The surface this nanobody covers on the probable Fe(2+)-trafficking protein is a patchwork of helices and loops. A proline-rich loop lies at one side, a pair of exposed methionines at the other, and a helix bearing polar and greasy side chains runs between them.

Target: MTRTVLCRKYKEELPGLERPPYPGAKGEDIYNHVSQQAWGDWQKHQTLLINERRLNMMNAEDRKFLQGEMDKYLSGEEYAKADGYVPPAE

Starting nanobody: QVQLVESGGGSVQAGGSLRLSCAASGYTSSNYPAGWFRQAPGKEREGVAALMIALGKTYYADSVKGRFTVSLDNAKNTVYLQMNSLKPEDTALYYCAAIKYIPLEILDPGYYSYWGQGTQVTVSA

Predicted structure:
């Protein structure tokens, strides 16, 4: 039996994850609001970001950057197109 | 069903070497991040090394960097931990673990979903 969620990114009822992908509140939020499809798409994007930006996952600043990018990617809100320019977070 | 079975533990004198193996079944190791963790008596489980195949990257705790090497034999679906220049403080029960997604904290055991039973490593002074 496949549970569904109202996917925050794609704004429709889609198959959800079988369990929270991460511990804590972050995992619960994704479990309740992010579809399998959106999560899978983020996983591919995450890999590209880490490789293209040469991120070190043992570095706290790089982890913060990646977590911020995850939040933006999985957001249900649109943001300005990024042609290498990203508005300041507020 | 994902199953992980560690082997290769034992007793050695300080300065010695051991190679731990983690045989995986129920998934392909090349698709799942894998990590090595250890727990000494009276201490919390801590991350030792991780292999993120999709990234082509390995990660190590500072305490083992330069002495331990994690690798994958894809044909055998087995992850290895080569431990060189062993010290008494490396004595612990060693666990292999896996997760389906890249963890936000690479060496945090709380992010890993699948665990083996552990293999004991004892390093004598």
């Amino acid at each position: 039996m496949t549970r569904t969620v109202l996917c925050r990114k794609y704004k429709e009822e889609l198959p959800g994850l079988e369990r929270p992908p991460y511990p804590g509140a972050k995992g619960e939020d994704i479990y309740n609001h992010v579809s399998q499809q959106a999560w899978g798409d983020w996983q591919k994007h995450q890999t590209l970001l880490i490789n293209e930006r040469r991120l070190n996952m043992m570095n706290a600043e790089d982890r913060k950057f990646l977590q911020g990018e995850m939040d933006k990617y999985l957001s249900g809100e649109e943001y300005a197109k990024a042609d290498g320019y990203v508005p300041p977070a507020e | 069903q994902v199953q992980l079975v560690e082997s290769g533990g034992g007793s050695v004198q300080a300065g010695g070497s051991l190679r731990l193996s983690c045989a995986a079944s129920g998934y392909t190791s090349s698709n799942y991040p894998a990590g090595w963790f250890r727990q000494a008596p009276g201490k919390e489980r801590e991350g030792v090394a991780a292999l993120m195949i999709a990234l082509g990257k390995t990660y190590y705790a500072d305490s083992v960097k330069g002495r331990f090497t994690v690798s994958l034999d894809n044909a055998k679906n087995t992850v290895y931990l080569q431990m060189n220049s062993l010290k008494p403080e490396d004595t612990a029960l060693y666990y292999c673990a896996a997760i389906k997604y890249i963890p936000l904290e690479i060496l945090d055991p709380g992010y890993y979903s699948y665990w083996g039973q552990g293999t004991q490593v004892t390093v004598s002074a």

Residues are numbered sequentially along each chain, not by an antibody scheme. The binder's CDR3 makes most of the contacts, while CDR2 meets the target's T47, I50, M57 and M58. All structures and outcomes here come from computer prediction, and real binding may differ. Every change is made in the binder, and each variant is compared with the reference, the best design so far.

In CDR3, Y111 rests on the target's Y22 and P23, and G110 grazes P23. M52 in CDR2 has no stable contact. If M52->F/G110->E/Y111->G were the only difference from the starting design, would predicted binding stay the same?

Result: No, it would fall sharply. F52 and the binder's I102 gain contact with the target's M57, but G111 no longer holds the proline-rich loop. Losing that aromatic ring is a likely cause.

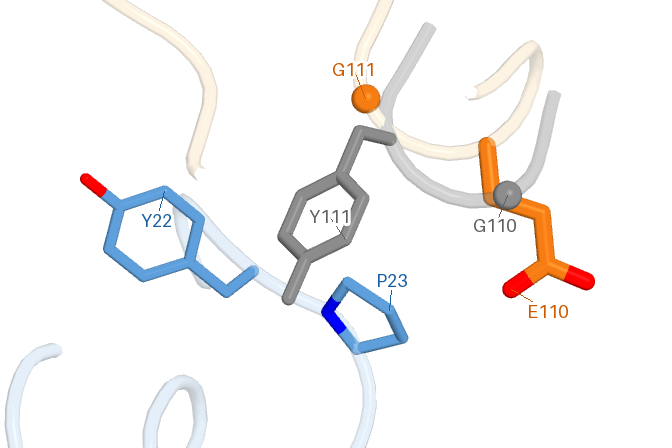
Y111->G and G110->E near the target's Y22 and P23, with old side chains gray, new ones orange and target residues blue. The close-ups each come from a single predicted structure, whose polar contacts are dashed; a bond that most other predictions lack is treated as absent in the text.

P33 and A34 in CDR1 make no lasting contact, I99 brushes the target's P21, and Y111 covers its Y22 and P23. Does P33->N/A34->M/I99->T/Y111->F make a weaker predicted binder?

Result: No, a stronger one, which becomes the reference. Of the new residues, only F111 engages the target, keeping the same partners, so the tyrosine hydroxyl seems dispensable. The contacts do not explain the gain.

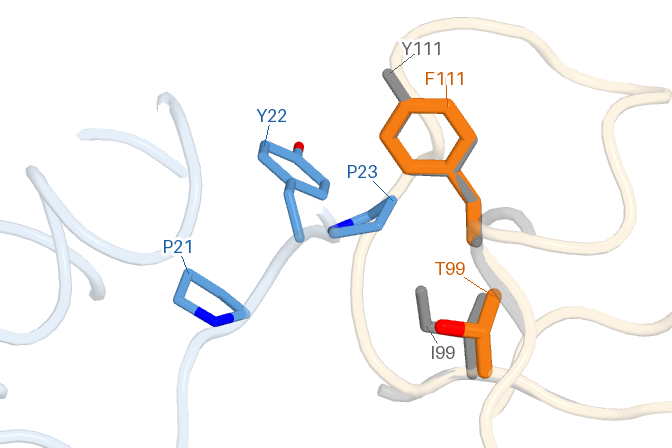
Y111->F and I99->T beside the target's P21, Y22 and P23.

L55 in CDR2 leans on the target's T47 and I50, Y101 sits against P21, W39 and Q43, and G110 skims P23. Is predicted binding enhanced by L55->N/Y101->W/G110->R?

Result: No, it is essentially unaltered, and the reference stays. W101 keeps the tyrosine's partners, suggesting room for a larger ring. R110 settles on P23 while N55 only grazes I50 and N51, so a gain and a loss may cancel.

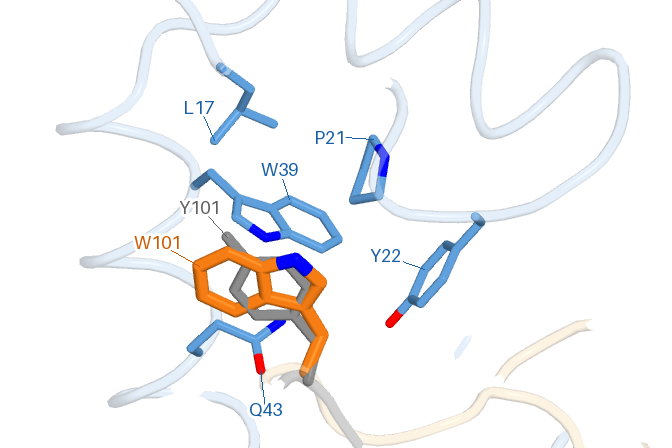
Y101->W among the target's L17, P21, Y22, W39 and Q43.

L104 nestles against the target's Y22 and M70, and E105 forms a salt bridge with its R63. L55 covers T47 and I50, and F111 covers Y22 and P23. Is L55->G/L104->M/E105->Y/F111->K predicted to retain less affinity than the reference?

Result: Yes, far less, and the variant is dropped. The model cannot place it reliably. Removing two hydrophobic contacts and a charge pair together may be too much.

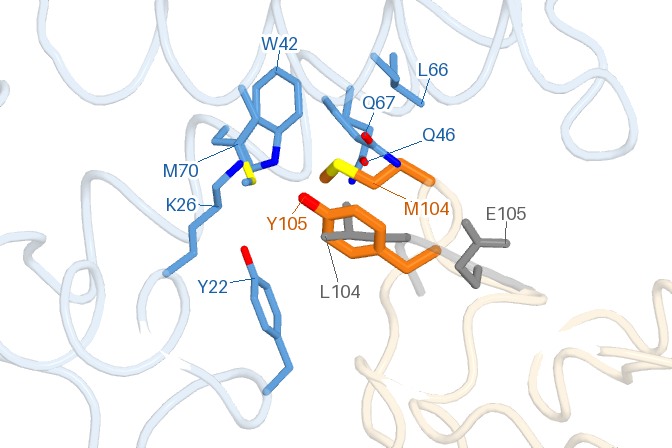
L104->M and E105->Y with the target's Y22, K26, W42, Q46, L66, Q67 and M70.

The binder's K57 brushes the target's I50, N51 and L55, while L104 meets Y22 and M70 and E105 pairs with R63. Should we expect K57->R/L104->F/E105->D to leave binding intact, or change it?

Result: Change it, much for the worse in the prediction, so the reference stands. R57 hydrogen-bonds to the backbone of the target's L55, and F104 additionally reaches L66 and Q67, but the shorter D105 loses the salt bridge. More contact need not mean a better fit, and the ring may be too bulky.

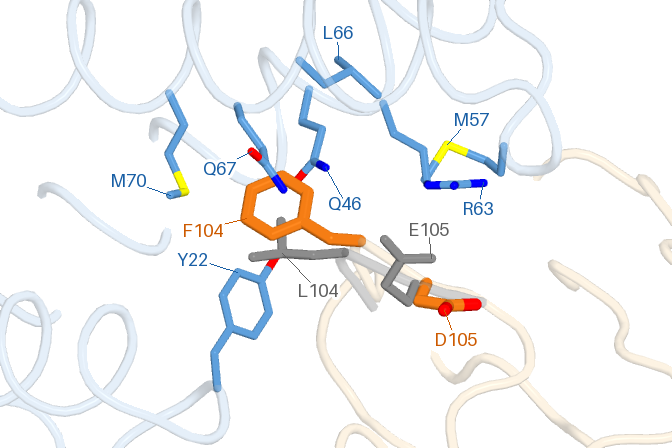
L104->F and E105->D with the target's Y22, Q46, M57, R63, L66, Q67 and M70.

A54 in CDR2 just reaches the target's T47, G110 just reaches P23, and S113 has no stable partner. With A54->P/G110->D/S113->D as the only difference, would predicted binding remain the same?

Result: No, it would increase, and this is the new reference. Contacts at these positions hardly move. Proline may stiffen CDR2, and the aspartates may suit a surface that includes the target's R19, but both ideas are inferences.

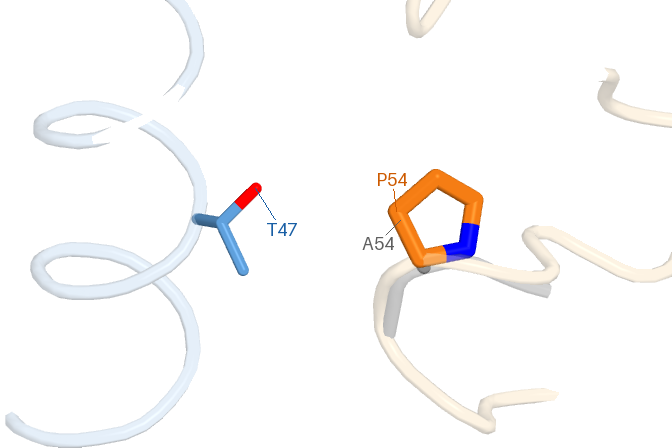
A54->P next to the target's T47.

Y101 lies on the target's P21, W39 and Q43, I106 on M57, and F111 on Y22 and P23. Does Y101->D/I106->N/F111->L weaken predicted binding?

Result: Yes, greatly, with no dependable pose, and the variant is discarded. Two rings disappear and polar groups replace hydrophobic ones, which probably suits these largely nonpolar patches poorly.

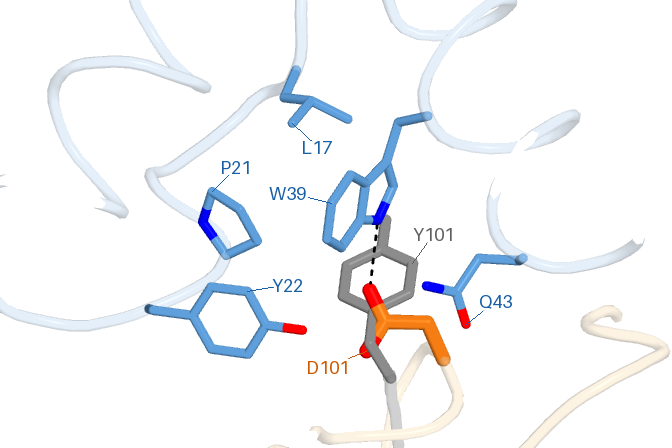
Y101->D among the target's L17, P21, Y22, W39 and Q43.

T28 in CDR1 and I53 in CDR2 have no steady partners, whereas I106 touches the target's M57. Does T28->G/I53->R/I106->V enhance predicted binding?

Result: Yes, and all three changes carry forward. V106 still meets M57, so a smaller branched side chain seems sufficient, while G28 and R53 remain uninvolved. In this model the binder's D113 forms a salt bridge with the target's R19 and E105 only grazes R63. No single change can be credited.

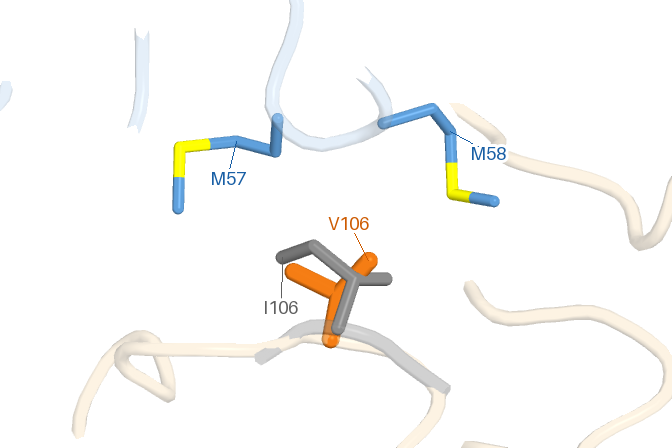
I106->V beside the target's M57 and M58.

Y59 in CDR2 spans the target's M57 and M58, and V106 shares M57. L104 contacts Y22 and M70, and D110 skims P23. Does Y59->I/L104->D/V106->I/D110->P retain less predicted affinity than the reference?

Result: Yes, much less, so it is set aside. No trustworthy pose emerges. Isoleucine at 106 served in earlier references, so the charge placed in leucine's greasy site is a likelier suspect.

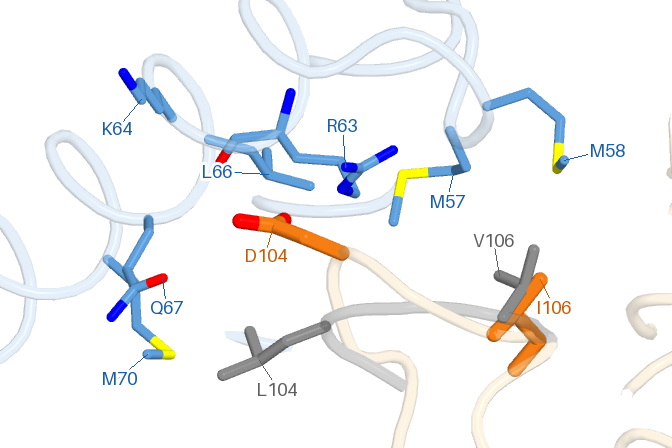
L104->D and V106->I, overlaid on the earlier design's pose, with the target's M57, M58, R63, K64, L66, Q67 and M70.

I102 rests on the target's Q46, and its backbone hydrogen-bonds to Y22. P54 grazes T47, and M34 has no steady contact. Is M34->A/P54->A/I102->L expected to leave binding intact, or change it?

Result: Change it, for the worse in the model, and the reference holds. L102 keeps those contacts and adds a backbone hydrogen bond to Q43, so the interface offers no explanation. Both alanines undo changes from improved variants, which may have helped shape the loops.

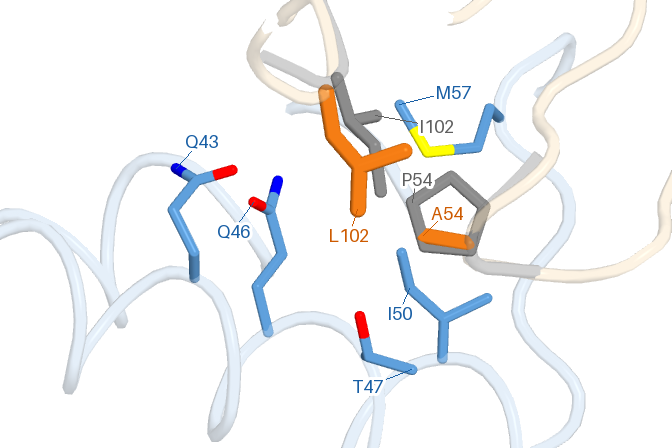
I102->L and P54->A with the target's Q43, Q46, T47, I50 and M57.

D113 pairs with the target's R19, E105 brushes R63, I102 meets Y22 and Q46, and M34 has no partner. If only M34->A/I102->L/E105->D/D113->S were applied, would predicted binding hold steady?

Result: No, it would drop steeply, and nothing is kept. L102 again adds the bond to Q43, and D105 gains a salt bridge with R63, but S113 loses R19 and only skims P21, Y22 and P23. The charge pair with R19 may be the more valuable one.

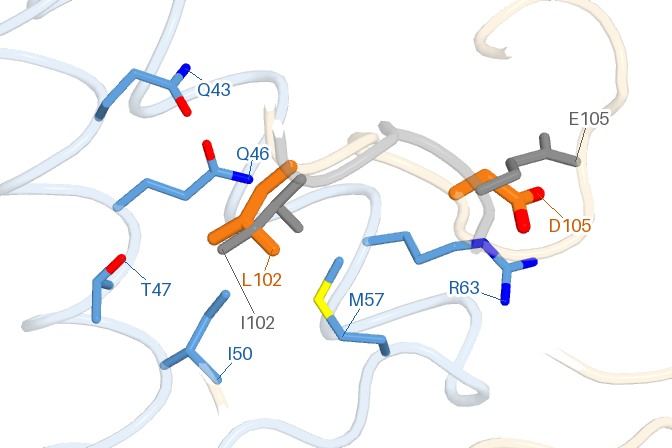
I102->L and E105->D with the target's Q43, Q46, T47, I50, M57 and R63.

The binder's L55 covers the target's T47 and I50, L104 contacts Y22 and M70, and D110 grazes P23. Does L55->I/L104->I/D110->R give a weaker predicted binder?

Result: Yes, weaker, leaving the reference in place. I55 keeps its partners, R110 still only grazes P23, and E105 moves against R63. I104 trades M70 for Q67, hinting that side-chain shape matters here as well as greasiness.

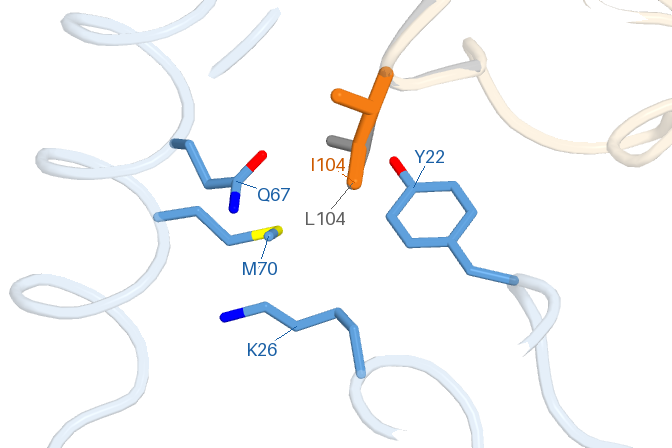
L104->I with the target's Y22, K26, Q67 and M70.

The binder's K57 lightly touches the target's I50 and N51. P103 does the same with Y22 and M57, and E105 with R63. Is predicted binding improved by K57->W/P103->M/E105->W?

Result: No, it is greatly diminished, and the variant is dropped without a reliable pose. Light contact need not mean spare room: tryptophans may crowd the interface, and losing proline may loosen CDR3.

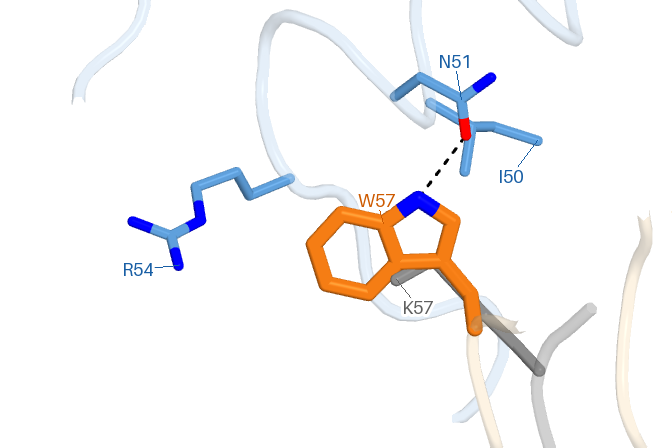
K57->W near the target's I50, N51 and R54.

L107 rests on the target's M58, Y101 on P21, W39 and Q43, L104 on Y22 and M70, and F111 on Y22 and P23. Is Y101->R/L104->V/L107->I/F111->Y expected to retain less affinity than the reference?

Result: Yes, far less, and it is not kept. Its placement is uncertain. Tyrosine at 111 fitted in the starting design, so suspicion falls more on the charge at 101 and the reshaped aliphatic residues.

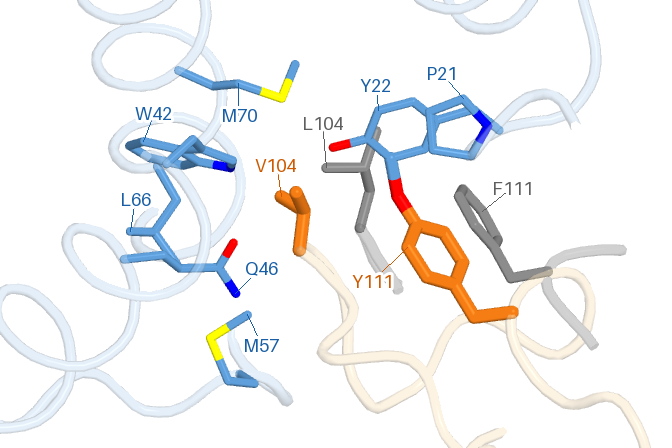
L104->V and F111->Y with the target's P21, Y22, W42, Q46, M57, L66 and M70.

Y59 lies across the target's M57 and M58, L104 meets Y22 and M70, and D113 pairs with R19. Should we expect Y59->D/L104->G/D113->W to preserve binding, or change it?

Result: Change it, with a large predicted loss, so the reference remains. W113 spreads over the target's P20 through P23 and hydrogen-bonds to the backbone of P20 and P21. Y101 gains Y22, and D110 makes a backbone bond with G24. However, D59 and G104 keep only glancing contacts, F111 loses P23, and the salt bridge is gone. The new contacts apparently cannot make up for these losses.

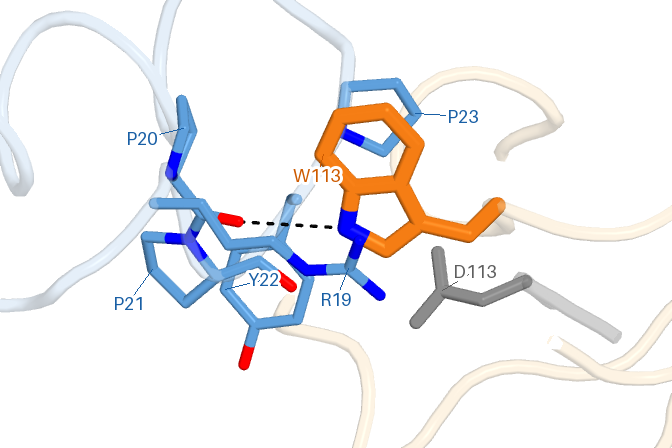
D113->W along the target's R19, P20, P21, Y22 and P23.

I102 engages the target's Y22 and Q46, P103 brushes Y22 and M57, and P54 brushes T47. Were P54->I/I102->M/P103->R the only difference, would predicted binding be the same?

Result: No, it would decrease greatly, and the variant is discarded. The model finds no convincing arrangement. Removing both prolines may relax loops that need to hold their shape.

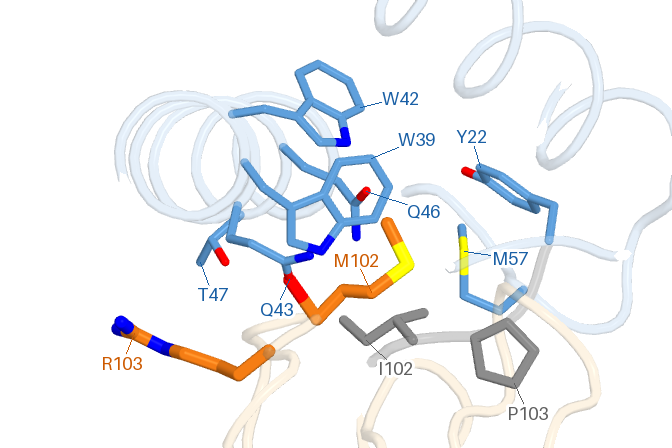
I102->M and P103->R with the target's Y22, W39, W42, Q43, Q46, T47 and M57.

Y101 contacts the target's P21, W39 and Q43, I102 meets Y22 and Q46, and P103 skims Y22 and M57. Does Y101->M/I102->T/P103->E make a weaker predicted binder?

Result: Yes, much weaker, again without a dependable pose, and the reference stays. This stretch of CDR3 loses its ring, some hydrophobic bulk and its proline at once, and any of them could matter.

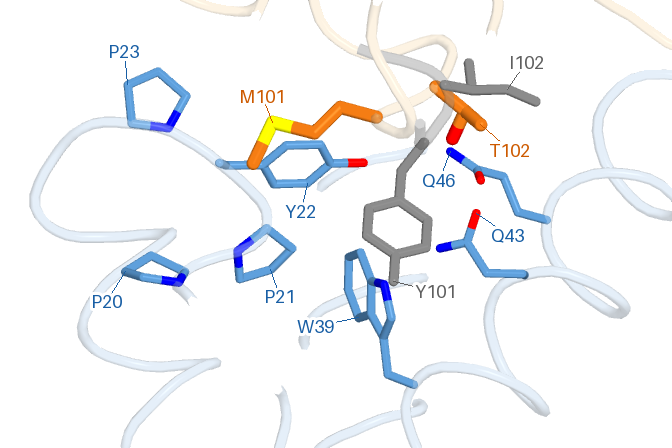
I102->T and Y101->M, overlaid on the earlier design's pose, with the target's P20, P21, Y22, P23, W39, Q43 and Q46.

The best design overall is the T28->G/I53->R/I106->V variant, which also inherits P33->N/A34->M/I99->T/Y111->F and A54->P/G110->D/S113->D. It is predicted to bind far better than the start, with a confidently modelled interface.

Final nanobody: QVQLVESGGGSVQAGGSLRLSCAASGYGSSNYNMGWFRQAPGKEREGVAALMRPLGKTYYADSVKGRFTVSLDNAKNTVYLQMNSLKPEDTALYYCAATKYIPLEVLDPDFYDYWGQGTQVTVSA

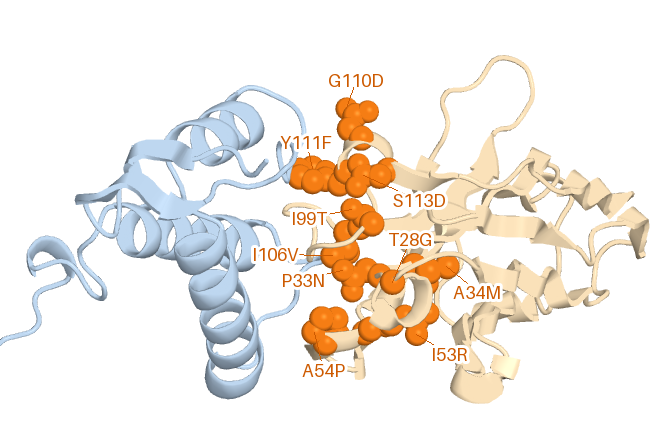
The final complex, with the target pale blue, the binder pale orange and side chains that differ from the start as orange spheres.

Because changes always came in groups, the advice for each position is an inference. The predictions favor aromatic rings at binder position 101 (tyrosine or tryptophan), against the target's P21, W39 and Q43, and at 111 (phenylalanine in the best design), against its Y22 and P23. They favor I102 on the target's Q46, with a backbone bond to Y22, and leucine at 104 between Y22 and M70, where every replacement belonged to a poorer variant. The target's M57 and M58 suit the hydrophobic cover of Y59, V106 and L107. The binder's L55 covers T47 and I50, though it seems less essential. At the edge, aspartate at 113 complements the target's R19.

The predictions argue against putting charges or glycine in place of the central hydrophobic residues, removing the binder's prolines at 54 and 103, or adding bulk simply to collect more contacts.